# Reshaping a nanobody against a bacterial DUF3052 protein

Our target was a bacterial DUF3052 domain-containing protein, with this sequence: MTPLFKKLNYKGQEQILVVNAPESFKKELDALAQSTEVIIYSDSAKPEAVTFALCFVMTQAEIDRFISTVERKLPGDVVIWICYPKASSKRYKCDFNRDTGFGILGDYGLEAVRQVAIDEDWSALRFRKVEYIKNITRRESFALTKEAKRRTNRRGE

Our starting binder was this nanobody, numbered sequentially and not by an antibody scheme: QVQLQESGGGLVQAGGSLRLSCAASGSISSIQAMGWYRQAPGKEREQVAGITVFGGTDYADSVKGRFTISRDNDTVYLQMNSLKPEDTAVYYCAAGPRMFSSDSSGAAYWGQGTQVTVSS

The two are predicted to dock like this:
């Protein structure tokens, strides 16, 4: 397990789903593939048993597509990382930022719980199903789901 | 292996339009990105446009608003409108197992190229 995958909350999952990784991430995937099955997304893929997913996106439309075609099939307390270009990246452009791109995930019961730098070009934001989150603190400005917003408002009292 | 077959190049007047096509065949389930690069005489090859497996698109600044990339199954298209003499180049279709960057990293498969010539 590389230091990066330790930061990404990899816990020895048997299968990892990867969508649209950049070439700069190939070495990380090759290293992980020595101990874990790395499944590259395709329209014929059936990711029903996967509990760890990485999705690289540059546009809002790709986030929406990931949710509608992949996330809805992921079981349980899955580790979900949505990876997107940093504003400072010279190689990749992003049509959203952390504040504008992830609102739709609230409609699907997902909250952002952690951010990690992947490299000079990419940030990763971890999402978790709100039902698995025990303590939601005072982050109402970042809360996405109705449930998280209710919890933060009660605590603020 | 993946084979890429380009079509649609030619000679056009400035202000005109062309549509390039690129059909992929072979082991196409491994493709996560497709797109177009171009190389003018005496210049470095540059990315024109790319499209990902989820339909995310990216464009060079020089073509934004004029060119549109799209994908229908295993075929990618480049609609080129409002063509300028500086768009004259050999256009290459590219495909790869990972997302493209501006320096063509991630492109594992290349077409043979199709000439686009824009006359003034």
């Amino acid at each position: 397990m590389t230091p990066l995958f330790k930061k990404l909350n990899y816990k020895g999952q048997e299968q990892i789903l990867v969508v649209n990784a950049p070439e700069s991430f190939k070495k990380e995937l090759d290293a992980l593939a020595q101990s874990t099955e790395v499944i590259i997304y395709s329209d014929s893929a059936k990711p029903e048993a996967v509990t760890f997913a990485l999705c690289f996106v540059m546009t809002q439309a790709e986030i929406d597509r990931f949710i509608s075609t992949v996330e809805r099939k992921l079981p349980g307390d899955v580790v979900i990382w949505i990876c997107y270009p940093k504003a400072s990246s010279k190689r990749y452009k992003c049509d959203f930022n952390r504040d504008t791109g992830f609102g739709i995930l609230g409609d699907y019961g997902l909250e952002a719980v952690r951010q990690v730098a992947i490299d000079e070009d990419w940030s990763a934001l971890r999402f978790r199903k709100v039902e698995y989150i025990k303590n939601i603190t005072r982050r109402e400005s970042f809360a996405l789901t109705k449930e998280a917003k209710r919890r933060t408002n009660r605590r603020g009292e | 292996q993946v084979q890429l077959q380009e079509s649609g190049g030619g000679l056009v007047q400035a202000g005109g339009s062309l549509r390039l096509s690129c059909a992929a065949s072979g082991s196409i389930s491994s493709i996560q990105a497709m797109g177009w690069y171009r190389q003018a005489p005496g210049k470095e090859r540059e990315q024109v446009a790319g499209i990902t497996v989820f339909g995310g698109t990216d464009y060079a600044d020089s073509v934004k608003g004029r060119f549109t990339i799209s994908r229908d199954n295993d075929t990618v298209y480049l609609q080129m409108n409002s063509l300028k003499p500086e768009d004259t180049a050999v256009y290459y279709c590219a495909a790869g197992p990972r997302m493209f960057s501006s320096d063509s990293s991630g492109a594992a498969y290349w077409g043979q190229g199709t000439q686009v010539t824009v006359s003034s």

Nothing was tested at the bench: every structure and every effect on binding came from a model.

Let's look at the site. From the binder's CDR2, F54 reached among target V19, Y41, C55 and the helix residues E62, R65 and F66. From CDR3, R98 lay along target A21, P22, E23 and K26, forming a salt bridge with E23. Its neighbour M99 nestled against target N20, F56, M58, Y92 and W122, with a backbone hydrogen bond to A21. Each variant was built on, and compared with, the best design so far, which I'll call the reference.

## R98I+M99V

When R98I+M99V was introduced into the reference, predicted binding was greatly weakened. The model found no reliable placement, so we can only reason from the old contacts. Isoleucine could not keep the salt bridge to target E23, and valine had less reach than methionine. Either loss could have mattered.

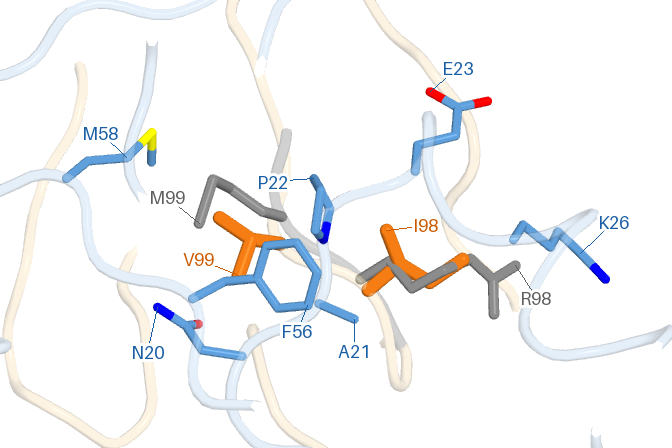
R98I+M99V near target P22, E23 and M58, with old side chains in gray, new ones in orange and target residues in blue. Dashes in these pictures mark polar contacts in a single prediction; a bond that most other predictions lack is treated as absent in the text.

## V53D+R98D

In silico, V53D+R98D sharply lowered affinity, leaving the binding mode uncertain. One aspartate replaced a hydrophobic contact with target Y41, and the other put negative charge where arginine had paired with target E23. Both were plausible liabilities.

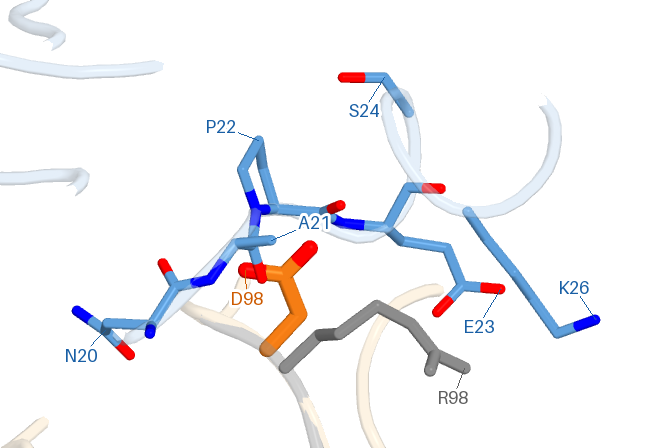
R98D overlaid on the earlier pose, beside target P22, E23 and K26.

## F54D

Due to F54D, the modelled interaction was severely undermined, and no convincing complex emerged. The ring had sat against target V19, C55 and F66. A short carboxylate probably filled that hydrophobic pocket poorly and was costly to strip of water.

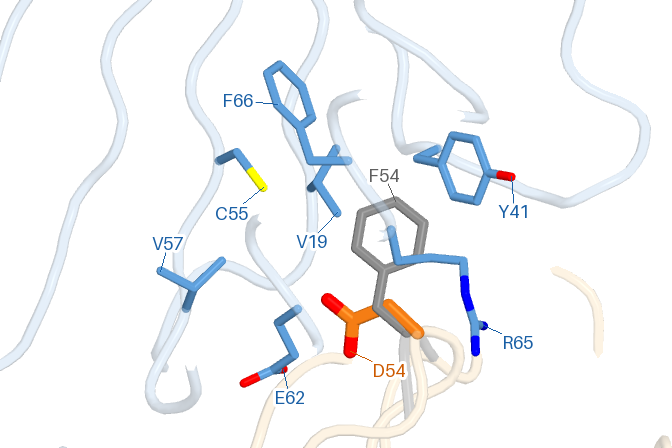
F54D overlaid on the earlier pose, among target V19, C55, E62 and F66.

## M99I

When M99I entered the reference, predicted binding improved. Isoleucine kept the backbone bond to target A21 and the contacts with N20, M58, Y92 and W122, trading F56 for P22. Elsewhere, binder T52 settled against target E62, and binder S102 gained a backbone hydrogen bond with target R91. The stiffer, branched side chain may have steadied CDR3. M99I was carried forward.

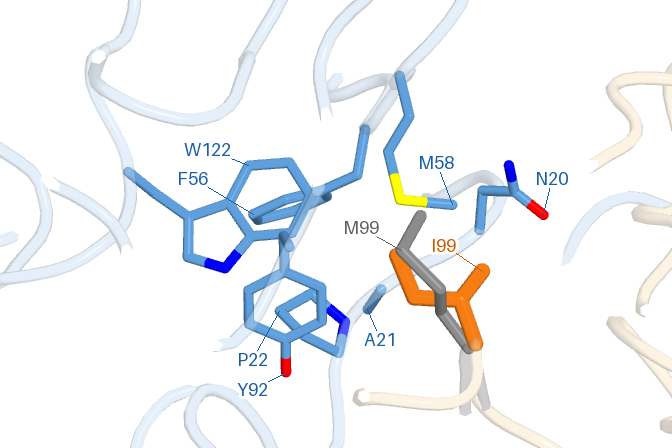
M99I among target N20, P22, M58, Y92 and W122.

## V53I+F54H

By computation, V53I+F54H cut affinity steeply, with no dependable pose. Isoleucine added bulk beside target Y41, while histidine brought polar nitrogens to the pocket by V19 and F66. The histidine was the likelier culprit, though this pair could not establish that.

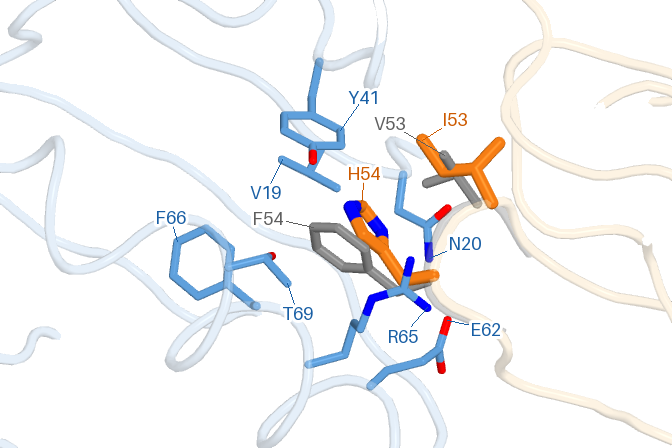
V53I+F54H overlaid on the earlier pose, near target V19, Y41 and F66.

## F54R

With F54R, the predicted interaction suffered badly, and the nanobody could not be placed with confidence. Target E62 might have offered arginine a partner, but R65 was also close, and much of the pocket was nonpolar. Positive charge apparently suited it no better than negative charge had.

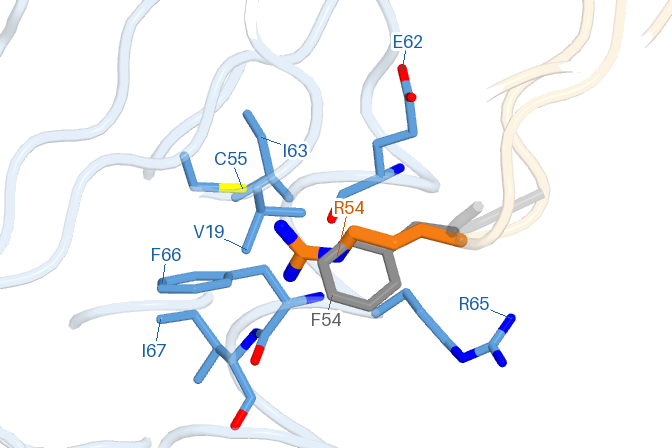
F54R overlaid on the earlier pose, beside target E62, R65 and F66.

## I99A

When I99A was introduced, modelled binding became far weaker, without a trustworthy pose. Isoleucine had spanned target P22, M58, Y92 and W122. Alanine could in principle keep the backbone bond, but its lone methyl group probably left that hollow unfilled.

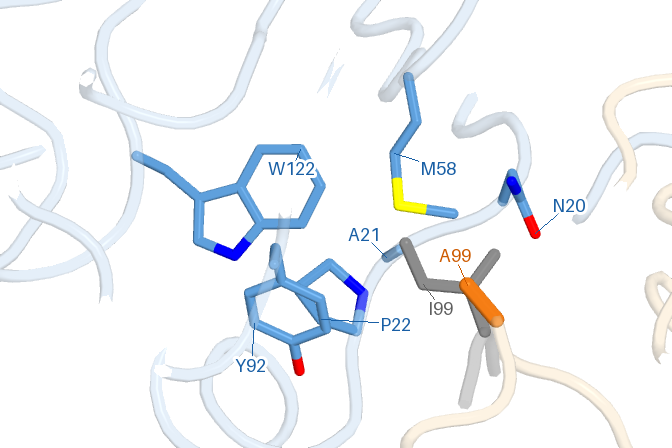
I99A facing target P22, M58, Y92 and W122.

## R98Y

In silico, R98Y raised affinity for the target. The salt bridge to target E23 disappeared, yet tyrosine still lay along A21, P22, E23 and K26. This suggested that covering the surface mattered more than pairing charges, and aromatic rings often sit well against proline.

Binder S102 also gained a hydrogen bond to the backbone of target K90 and packing against R91. Binder F54 reached target T69, while binder T52 lost its packing on target N20. The reference now carried R98Y+M99I.

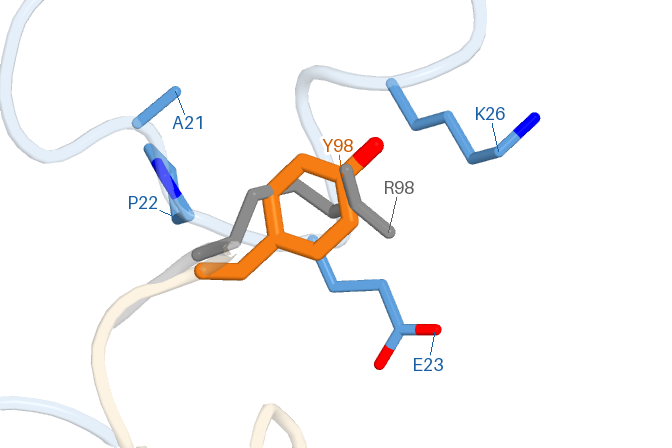
R98Y along target A21, P22, E23 and K26.

## S29H+S102D

Due to S29H+S102D, the computed interaction was heavily undermined. In CDR1, S29 had only grazed target Y41 and S42, and histidine found no lasting contact. In CDR3, aspartate held on to target R91 but lost the hydrogen bond to K90. The pose shifted, and binder F54 lost target T69. An acid might have seemed a good match for this basic loop, and the contacts did not fully explain so large a drop.

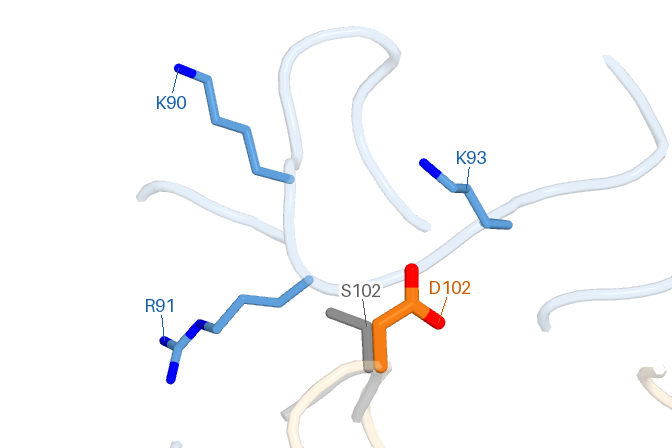
S102D beside target K90, R91 and K93.

## F54L+S102R

When F54L+S102R went into the reference, predicted binding was strengthened. Leucine kept target V19, E62, R65 and F66, gave up Y41, C55 and T69, and picked up N20. Evidently the pocket did not require an aromatic ring.

Arginine lost the hydrogen bond to target K90, but kept the R91 contacts and added packing against K93, perhaps through its long aliphatic stem. Binder T52 also gained a hydrogen bond to target N20. Neither mutation could be credited alone, and both joined the reference.

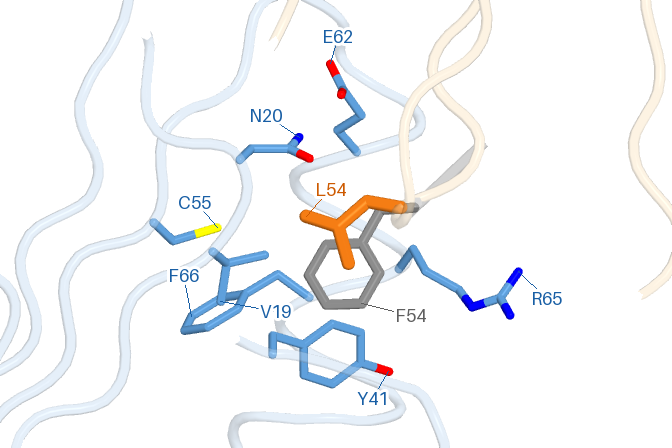
F54L among target V19, N20, E62, R65 and F66.

## T52V+F100Y

In the model, T52V+F100Y lowered affinity. Valine preserved threonine's packing against target N20 and E62 but, lacking a hydroxyl, lost the hydrogen bonds to both. Binder F100 had merely brushed target Y92, whereas tyrosine leaned on M58. Binder S101 and D103 gained contact with target R91, but binder I99 lost target Y92, and binder G106 lost its backbone bond to target E23. The lost hydrogen bonds may have outweighed the new packing.

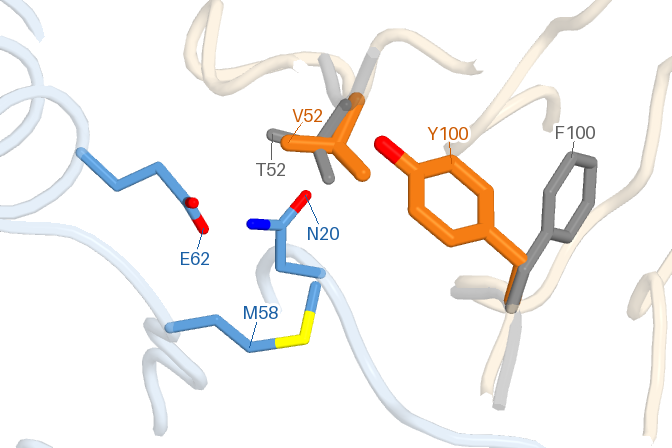
T52V+F100Y near target N20, M58 and E62.

## L54T+Y98M

With L54T+Y98M, the predicted interaction deteriorated drastically, and no clear pose remained. Threonine was smaller and more polar than the leucine against target V19 and F66, while methionine replaced the flat ring along P22 with a flexible chain. Either anchor, or both, may have loosened.

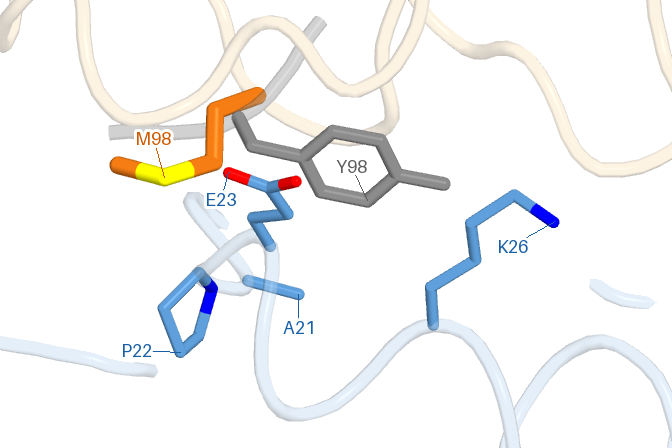
Y98M beside target A21, P22, E23 and K26.

## G55S

When G55S was introduced, predicted binding was left essentially unchanged. This CDR2 glycine had skimmed target E62, and serine made only a glancing contact with R65. The position seemed peripheral, and the reference kept its glycine.

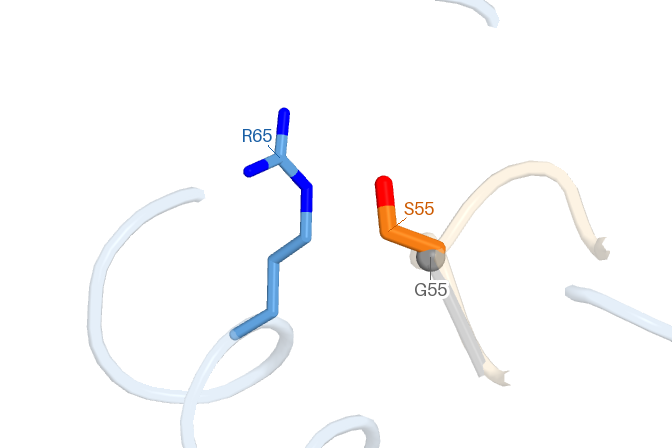
G55S next to target R65.

## I99R

In silico, I99R reduced affinity. Arginine made a salt bridge with target E62, hydrogen-bonded to the backbones of N20 and F56, and added packing on F56 and V57, while losing Y92. Binder D61 also paired with target K93. Why did these gains not help? Possibly burying a charge in a largely hydrophobic hollow cost more than the new bonds repaid.

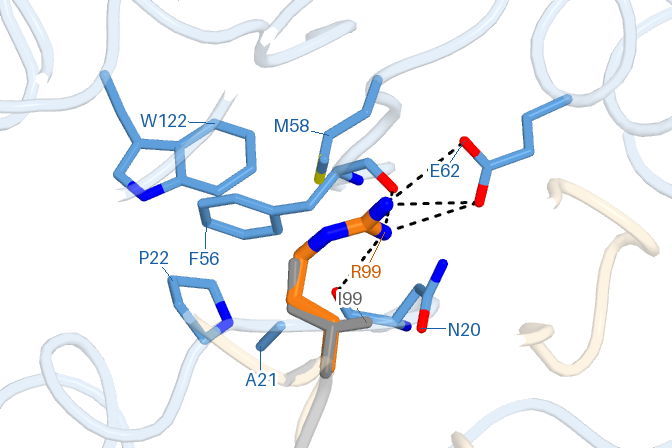
I99R among target N20, F56, M58, E62 and W122.

## T52N

Due to T52N, the modelled interaction was undermined. Threonine had both packed against and hydrogen-bonded to target N20 and E62. Asparagine kept only the packing on N20 and the bond to E62. Polarity alone seemed insufficient without threonine's compact geometry.

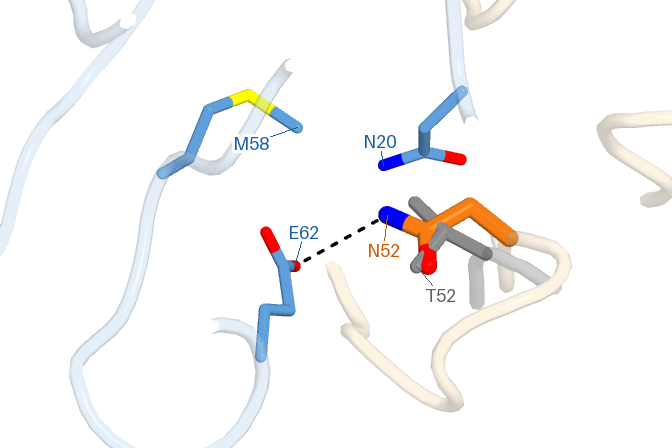
T52N near target N20, M58 and E62.

## L54K

When L54K was placed in the reference, predicted binding fell dramatically, and the complex was poorly defined. Lysine brought a charged tip to where leucine had met target V19 and F66. As with aspartate and arginine, the pocket appeared to reject charge.

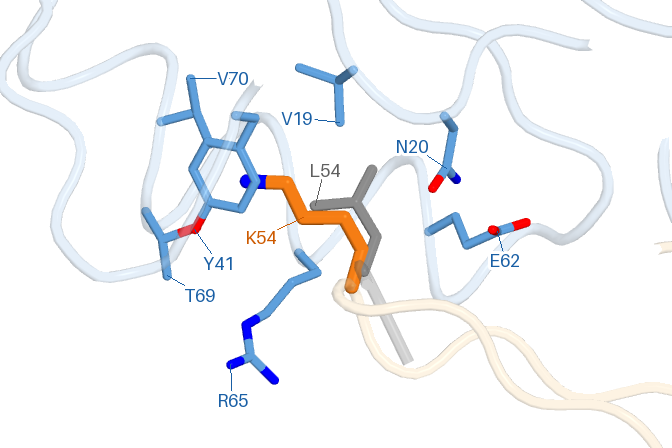
L54K overlaid on the earlier pose, near target V19, E62 and R65.

## R98Y+M99I+F54L+S102R

The best design overall combined these mutations. It was predicted to bind far better than the starting nanobody, with a confidently modelled interface.

Its sequence was: QVQLQESGGGLVQAGGSLRLSCAASGSISSIQAMGWYRQAPGKEREQVAGITVLGGTDYADSVKGRFTISRDNDTVYLQMNSLKPEDTAVYYCAAGPYIFSRDSSGAAYWGQGTQVTVSS

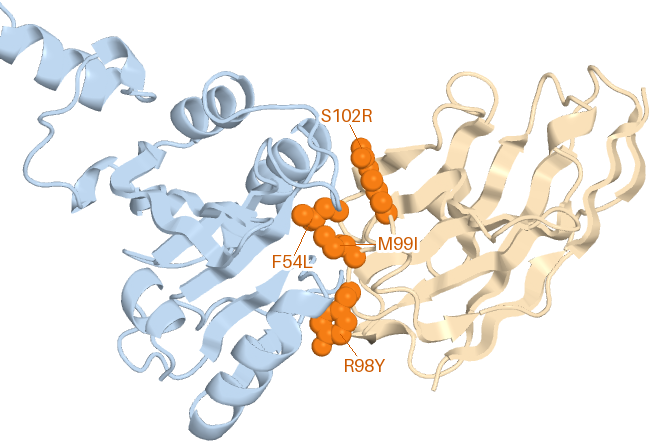
The whole final complex, with the target in pale blue, the binder in pale orange and the side chains of F54L, R98Y, M99I and S102R as orange spheres.

So what did this target want? Above all, the predictions favored hydrophobic anchors at binder positions 54 and 99. Leucine or phenylalanine at 54 suited the pocket by target V19 and F66, and isoleucine at 99 suited the hollow by M58, Y92 and W122. At binder position 98, tyrosine along target P22 and E23 was preferred to a salt-bridging arginine.

Around those anchors, the predictions favored threonine at 52, bridging target N20 and E62. The best design also retained hydrogen bonds from binder Q32 to the backbones of target N20 and Y41, and backbone pairing of binder I99 with target A21 and binder R102 with target R91. Arginine at 102 was supported only in company with F54L.

The changes to avoid were charge of either sign at 54, a tiny or charged side chain at 99, and loss of threonine's bridge at 52. Aspartate at 53, 98 or 102 was suspect, though tested only in pairs. At the anchors, a well-fitting, largely nonpolar side chain was predicted to be worth more than a salt bridge.